Side-chain changes in a minibinder against a DUF465 domain-containing protein

The target was a DUF465 domain-containing protein from Rhizobiaceae.

Target sequence: MSSTPHHLAEEFPEFVVQMRHLRETDGHFHRECSAYEDVNHAVHKAETGLEPCDDVRMAELRKRRLALKDEIYGMLTRVEPVADQIG

Starting binder sequence: SEELEREVRRLGAEVRALFRRLSPEERAEHREFFKAFMARAFAEAAEAAAARGEEGGELDMEDPEDYDQYLRMVIEAFQALLEAIREHLHNQ

The predicted pose of the binder on its target:
């Protein structure tokens, strides 16, 4: 397991190629991925005790990470829809 | 490498085609199967690195060799997923 859980590449392995290319070509997508990485880093620090935070703050960080993950997934599926790629 | 990227895209397209035949619940279940497969692959890579005295099994996606290793892991996971979906659909 990687030392930083929920690393963005590990959340969407099926889109690894598309994500790499879209991060290079779409500024909005790039910013959303960077925001995810920042939030995930904050969650990791809190979970490992490096920068502890209370339960309310932890829940807020996890919700934001999930929201960013959903936004990123939506953008990836617009370019290559999972259900409709070959159809 | 371009060859590995092409293979990932090809297998991903096959997965997506079969997903169209699944219900939302079945898609979620097979997505969890895929995630579990990837997690086990990472754990096995970390164990192998530790056995050789190397730090972790972390991959640097900017390192071309690490990127190709990751692509190969995805290829194996897609192959396993396709077999699982095909077995599931056999029951219909």
């Amino acid at each position: 397991m990687s030392s930083t859980p929920h690393h963005l590449a590990e959340e969407f392995p099926e889109f690894v190629v598309q994500m790499r290319h879209l991060r290079e070509t779409d500024g909005h997508f790039h910013r959303e991925c960077s925001a995810y990485e920042d939030v995930n880093h904050a969650v990791h620090k809190a979970e490992t005790g490096l920068e502890p935070c209370d339960d309310v703050r932890m829940a807020e960080l996890r919700k934001r990470r999930l929201a960013l993950k959903d936004e990123i997934y939506g953008m990836l599926t617009r370019v290559e829809p999972v259900a409709d790629q070959i159809g | 490498s371009e060859e590995l990227e092409r293979e990932v895209r090809r297998l991903g397209a096959e997965v997506r085609a079969l997903f169209r035949r699944l219900s939302p619940e079945e898609r979620a279940e097979h997505r969890e199967f895929f995630k579990a497969f990837m997690a086990r692959a990472f754990a096995e890579a970390a164990e192998a690195a530790a056995a050789r005295g190397e730090e972790g099994g972390e991959l640097d996606m900017e390192d071309p060799e690490d990127y190709d290793q990751y692509l190969r892991m995805v290829i194996e996971a897609f192959q396993a997923l396709l077999e699982a979906i095909r077995e599931h659909l056999h029951n219909q």

No experimental measurements were used; all structures and binding effects are computational predictions.

Step 1. Relative to the parent sequence (the best design so far, here the starting binder), E58I did not alter the predicted association with the target. Binder E58, in a loop, had lain against target S2 and S3 and hydrogen-bonded to the S3 backbone. The isoleucine side chain could not form that bond and only grazed target M1 through T4 and H7, suggesting that the bond contributed little. The change was not kept.

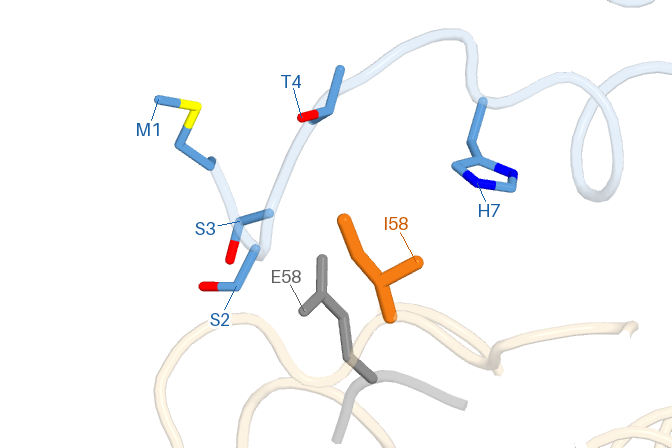
E58I beside target M1, S2, S3, T4 and H7, with the old side chain in gray, the new one in orange and target residues in blue. These views use one predicted model apiece and draw its polar contacts as dashes; the text goes by what most predictions agree on, which may be fewer bonds.

Step 2. Taken alone, the E58D variant was predicted to bind about as tightly as the parent sequence. Aspartate preserved the negative charge on a side chain one methylene shorter. It still rested on target S2 but gave up both the packing and the hydrogen bond with S3, so the longer reach of glutamate appeared dispensable. E58 stayed.

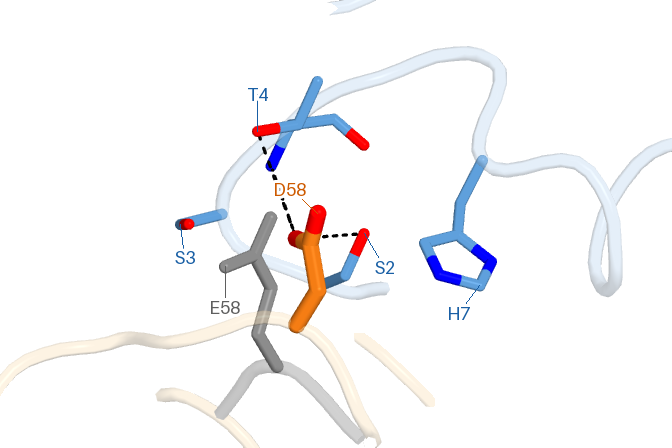
E58D near target S2, S3, T4 and H7, with the old binder laid onto the new pose.

Step 3. The A13L variant showed essentially unchanged binding in the prediction. In the binder's first helix, A13 had made no persistent contact, and the larger leucine merely brushed target E80. The pose shifted, bringing binder F78 onto target I86 and taking binder F42 off target E10. That gain and loss may have offset one another, and alanine was retained.

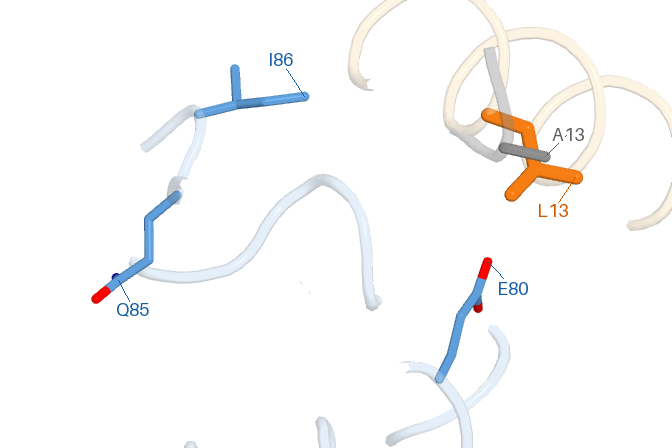
A13L with target E80, Q85 and I86.

Step 4. For K35Y, the computed effect on binding was favorable. K35, in the binder's second helix, had lacked a steady partner, whereas tyrosine lay against target P13 and E14 and hydrogen-bonded to E14. A flat ring suits the nonpolar face of proline and a hydroxyl can donate to a carboxylate, which probably accounted for the gain. Elsewhere, binder V74 met target V16 and binder E58 left target S2. K35Y entered the parent sequence.

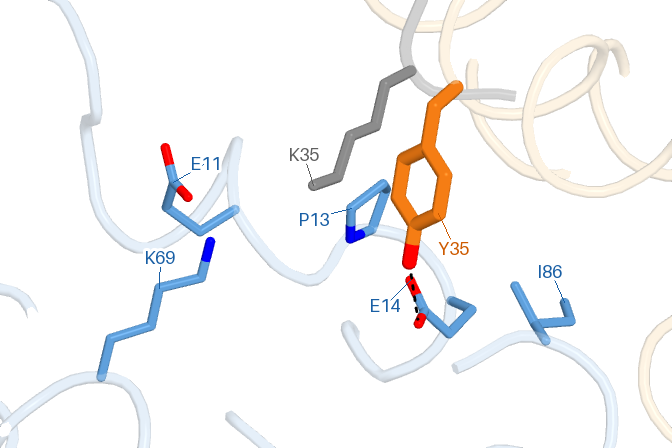
K35Y with target E11, P13, E14, K69 and I86.

Step 5. With E58M in place, the target was expected to be held about equally tightly. In the new parent sequence, binder E58 had hydrogen-bonded to both the backbone and the side chain of target T4 and leaned on H7. Methionine exchanged all of this for a contact with target S2. Polar bonds from this loop position again seemed to matter little, and the change was set aside.

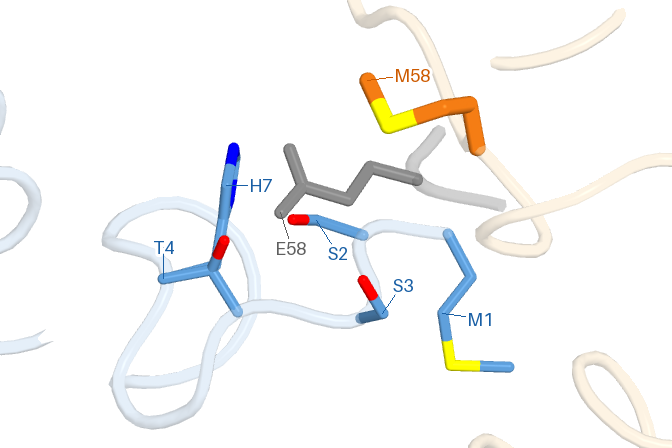
E58M with target M1, S2, S3, T4 and H7.

Step 6. Relative to the parent sequence, F34Y greatly weakened the predicted association. F34, in the binder's second helix, had fitted against target P13, E14 and I86. The variant could not be placed reliably on the target, so its contacts offered no explanation. Tyrosine adds only a hydroxyl, which may have lacked room or a hydrogen-bonding partner at the tip of the ring. Phenylalanine remained.

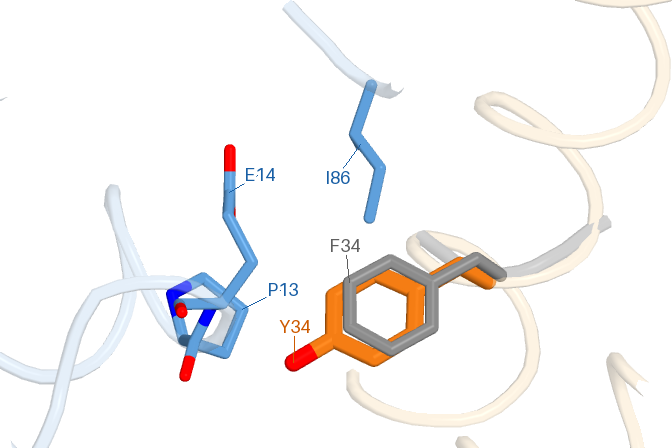
F34Y laid onto the earlier design's pose, with target P13, E14 and I86.

Step 7. On its own, F42E gave a variant expected to bind about as tightly as the parent sequence. The ring of F42, in the binder's second helix, had rested on target E10; glutamate touched target M1 instead. Binder R9 gained packing with target V17, while binder F19, Y70 and V74 lost theirs with target Q85, A9 and V16, respectively. The contacts did not reveal why these losses were tolerated. F42 was kept.

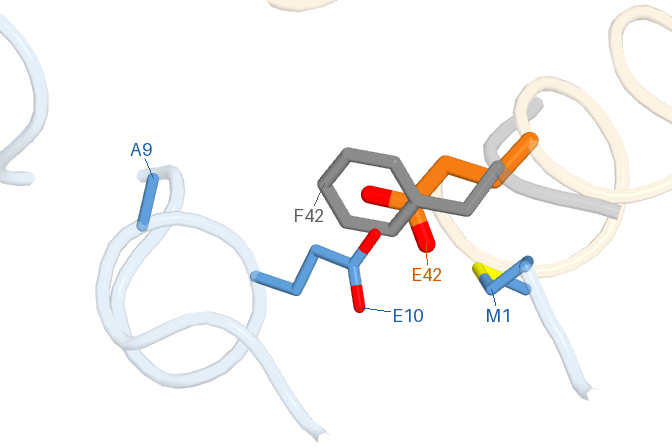
F42E with target M1, A9 and E10.

Step 8. The F78R variant showed far poorer predicted binding. From the binder's third helix, F78 had contacted target E14 and I86. Arginine could in principle pair with the glutamate, but no dependable arrangement of the complex emerged. The site probably needed a broad nonpolar ring more than a complementary charge, and the change was dropped.

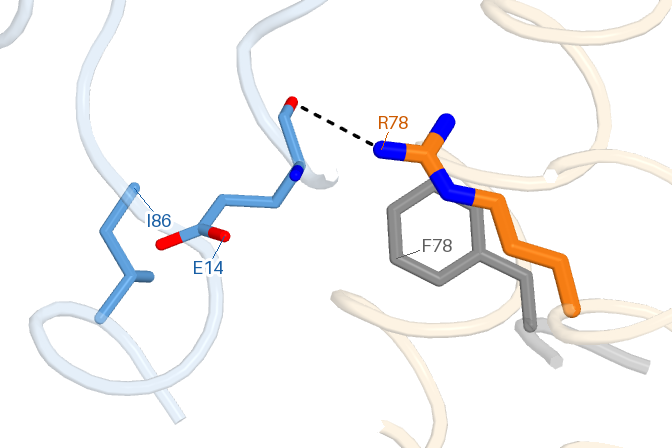
F78R with target E14 and I86.

Step 9. The computed effect of V74I was strongly unfavorable for binding. V74, also in the binder's third helix, had sat against target P13 and V16. Isoleucine is likewise nonpolar and beta-branched, and only one carbon larger, yet it left the binding pose uncertain. A close fit with no spare volume was a plausible cause. Valine stayed.

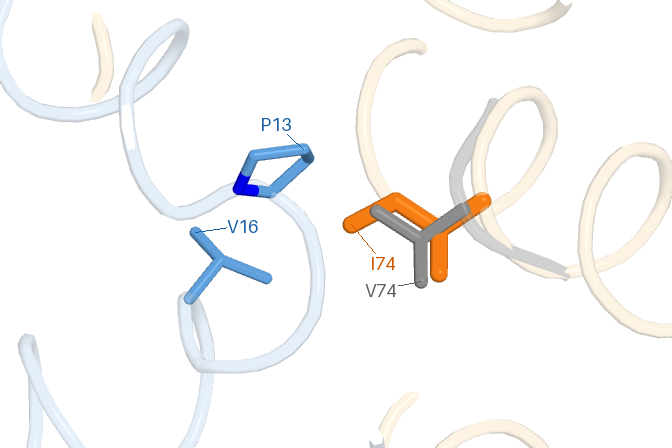
V74I with target P13 and V16.

Step 10. With Y67E, the target was predicted to be held much more weakly. Y67, in the binder's third helix, had lain against target R20, and an aromatic face is a good partner for the flat, charged group of arginine. Although glutamate offered an opposite charge, the variant yielded no trustworthy pose. Charge alone apparently could not replace the ring, and Y67 was retained.

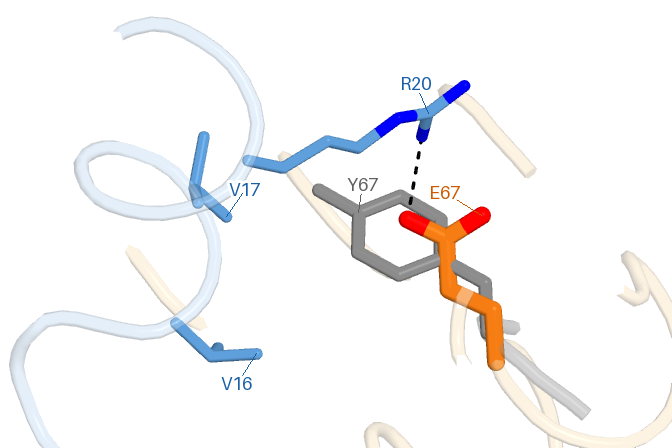
Y67E with target V16, V17 and R20.

Step 11. Compared with the parent sequence, R31K left the modelled association about where it was. Arginine and lysine at this position in the binder's second helix both rested on target I86. Each carries its positive charge on a long aliphatic stem, which presumably served the nonpolar partner equally well. The parent sequence kept R31.

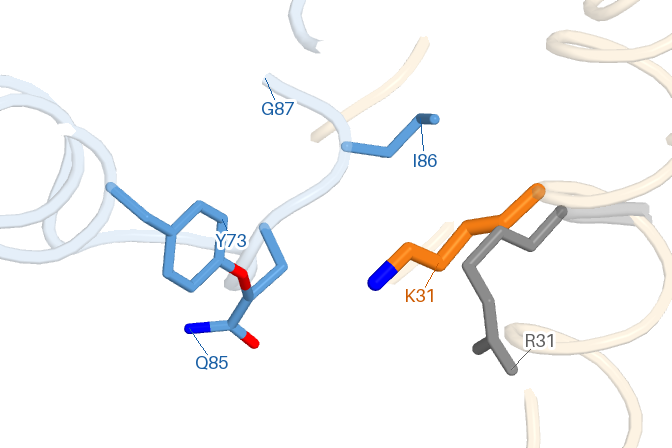
R31K with target Y73, Q85, I86 and G87.

Step 12. Taken alone, R9L was predicted to make the design bind more tightly than the parent sequence. R9, in the binder's first helix, had only skimmed target V17, whereas leucine settled against it. A branched hydrocarbon probably covered the valine better than a flexible, charged side chain had. The gain came despite the loss of contact between binder F19 and target Q85, and R9L was carried forward alongside K35Y.

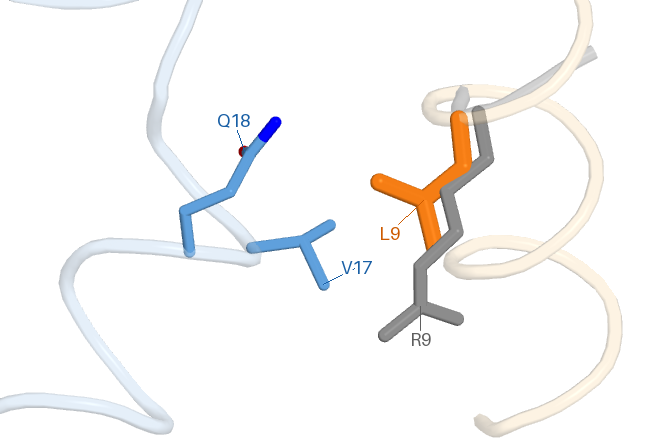
R9L with target V17 and Q18.

Step 13. The F78I variant showed much poorer computed binding. Binder F78 had lain on target E14, but isoleucine found no lasting contact. Binder V74 also parted from target P13, and binder R16 from target V82. Nonpolar character thus seemed insufficient without the ring's reach and shape, which may also have supported packing elsewhere. The change was discarded.

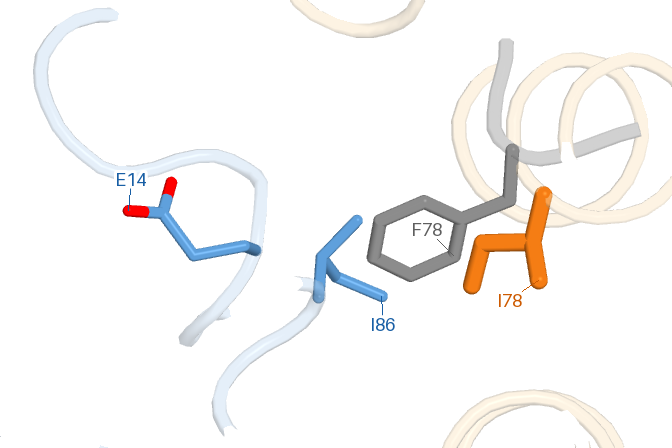
F78I with target E14 and I86.

Step 14. For F78G, the predicted effect on binding was unfavorable. Removing the side chain abolished the contact with target E14, and binder V74 lost both target P13 and V16. This again suggested that the ring helped to seat the third helix, although the contacts did not explain why glycine cost less than isoleucine. F78 remained.

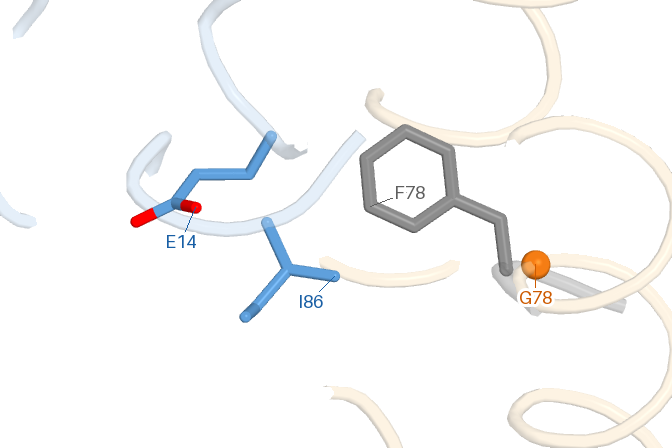
F78G with target E14 and I86.

Step 15. With Y70M in place, the target was expected to be held more tightly. Y70, in the binder's third helix, had hydrogen-bonded to the backbone of target A9 and touched P13 and V16; methionine lay against target H7 instead, and the pose shifted. Binder R31 gained a hydrogen bond to the backbone of target I86, and binder F42 reached target H7 and A9. Binder F34, M61 and L71 lost contact with target E14, A9 and V16, respectively. The slimmer, more flexible side chain may have allowed a better overall fit. Y70M joined the parent sequence.

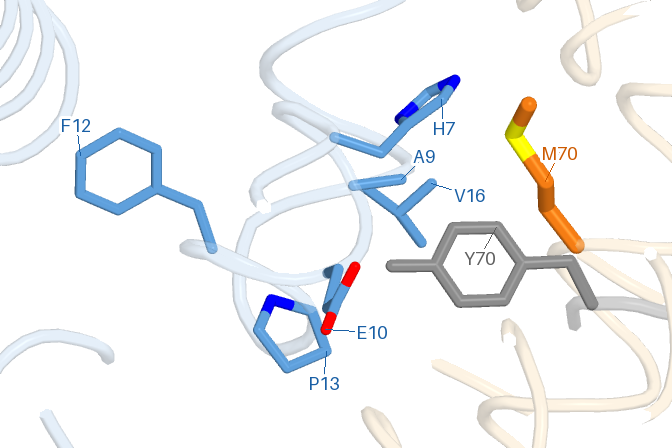
Y70M with target H7, A9, E10, F12, P13 and V16.

Step 16. Relative to the parent sequence, F34V did not appreciably alter the predicted association. Binder F34 had spanned target P13 and I86, while valine reached only P13. The hydrogen bonds from binder R31 and Y35 to the target disappeared, but binder M38, Y67 and M70 gained packing with target E10, V16 and A9, respectively, perhaps in compensation. The smaller side chain was tolerated but not adopted.

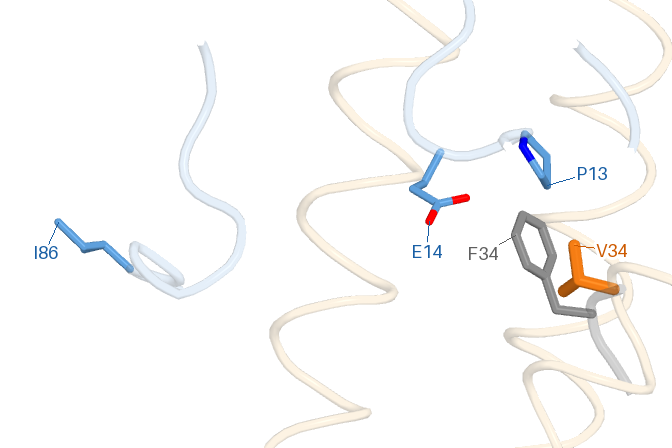
F34V with target P13, E14 and I86.

Step 17. By itself, F42R gave a variant predicted to bind less tightly than the parent sequence. Binder F42 had covered target H7, A9 and E10; arginine touched P5 and E10 and formed a salt bridge with the latter. The pose shifted, bringing binder A45 onto target M1 and binder G57 into a backbone hydrogen bond with target S2. Binder M38 moved from target P13 to E10, and binder Y35 lost both target P13 and its bond to E14. The losses around the proline probably outweighed the new ion pair, and F42 stayed.

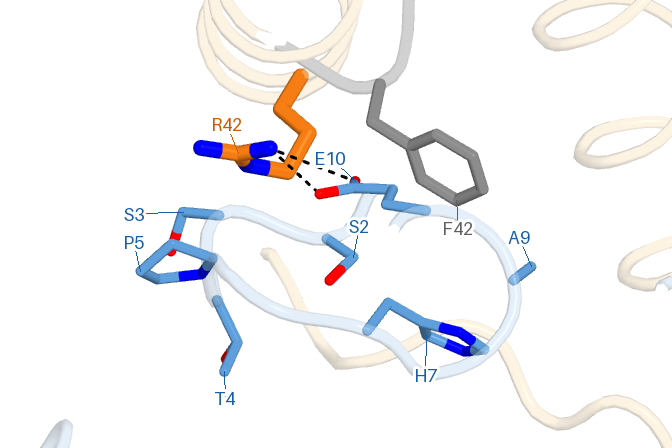
F42R with target S2, S3, T4, P5, H7, A9 and E10.

Step 18. The F34Y variant, now made in a parent sequence that included R9L and Y70M, again showed far poorer predicted binding. Tyrosine lay against target P13 and I86 just as phenylalanine had, so the contacts did not explain the loss. Since valine had been tolerated, the likelier difficulty was the added polarity or length of the hydroxyl-bearing ring. The change was not kept.

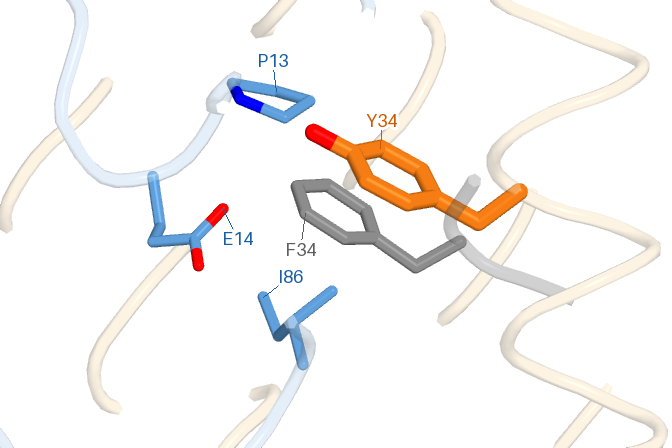
F34Y with target P13, E14 and I86.

The best design of the series was that of step 15, which carried R9L, K35Y and Y70M and was predicted to bind far better than the starting binder.

Final binder sequence: SEELEREVLRLGAEVRALFRRLSPEERAEHREFFYAFMARAFAEAAEAAAARGEEGGELDMEDPEDYDQMLRMVIEAFQALLEAIREHLHNQ

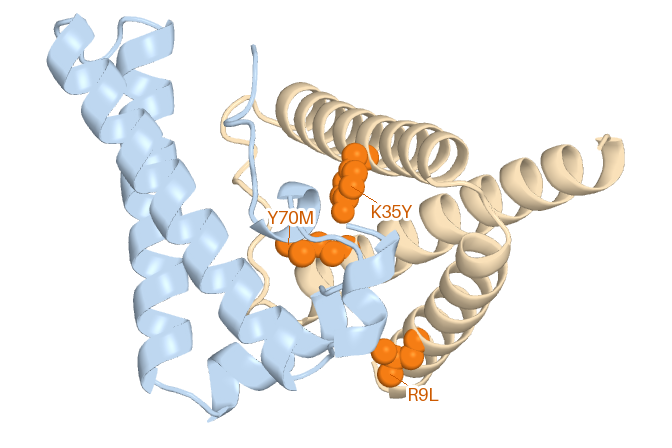
The whole final complex, with the target in pale blue, the binder in pale orange and the side chains that differ from the start as orange spheres.

The predictions favored a binder that covered target P13, V16, V17 and I86 with closely fitted, largely nonpolar side chains. Around target P13 and E14, this meant tyrosine at binder position 35 for packing and a hydrogen bond, a compact valine at 74, phenylalanine at 78, and phenylalanine or valine at 34. Leucine at binder position 9 suited target V17, the aromatic ring at 67 suited target R20, and methionine at 70, beside target H7, was preferred to tyrosine. Other binder residues, including V8, R16, M38, M61 and E62, made contacts in the final model but were never varied.

Binder position 58 tolerated both acidic and nonpolar replacements, and position 31 accepted lysine. Phenylalanine was retained at 42, where glutamate was neutral in one parent sequence and arginine unfavorable in a later one. The predictions argued against tyrosine at 34, the extra bulk of isoleucine at 74, glutamate at 67, and arginine, isoleucine or glycine at 78. Wherever a binder ring was traded for a charge opposite to that of its target neighbor, predicted binding fell.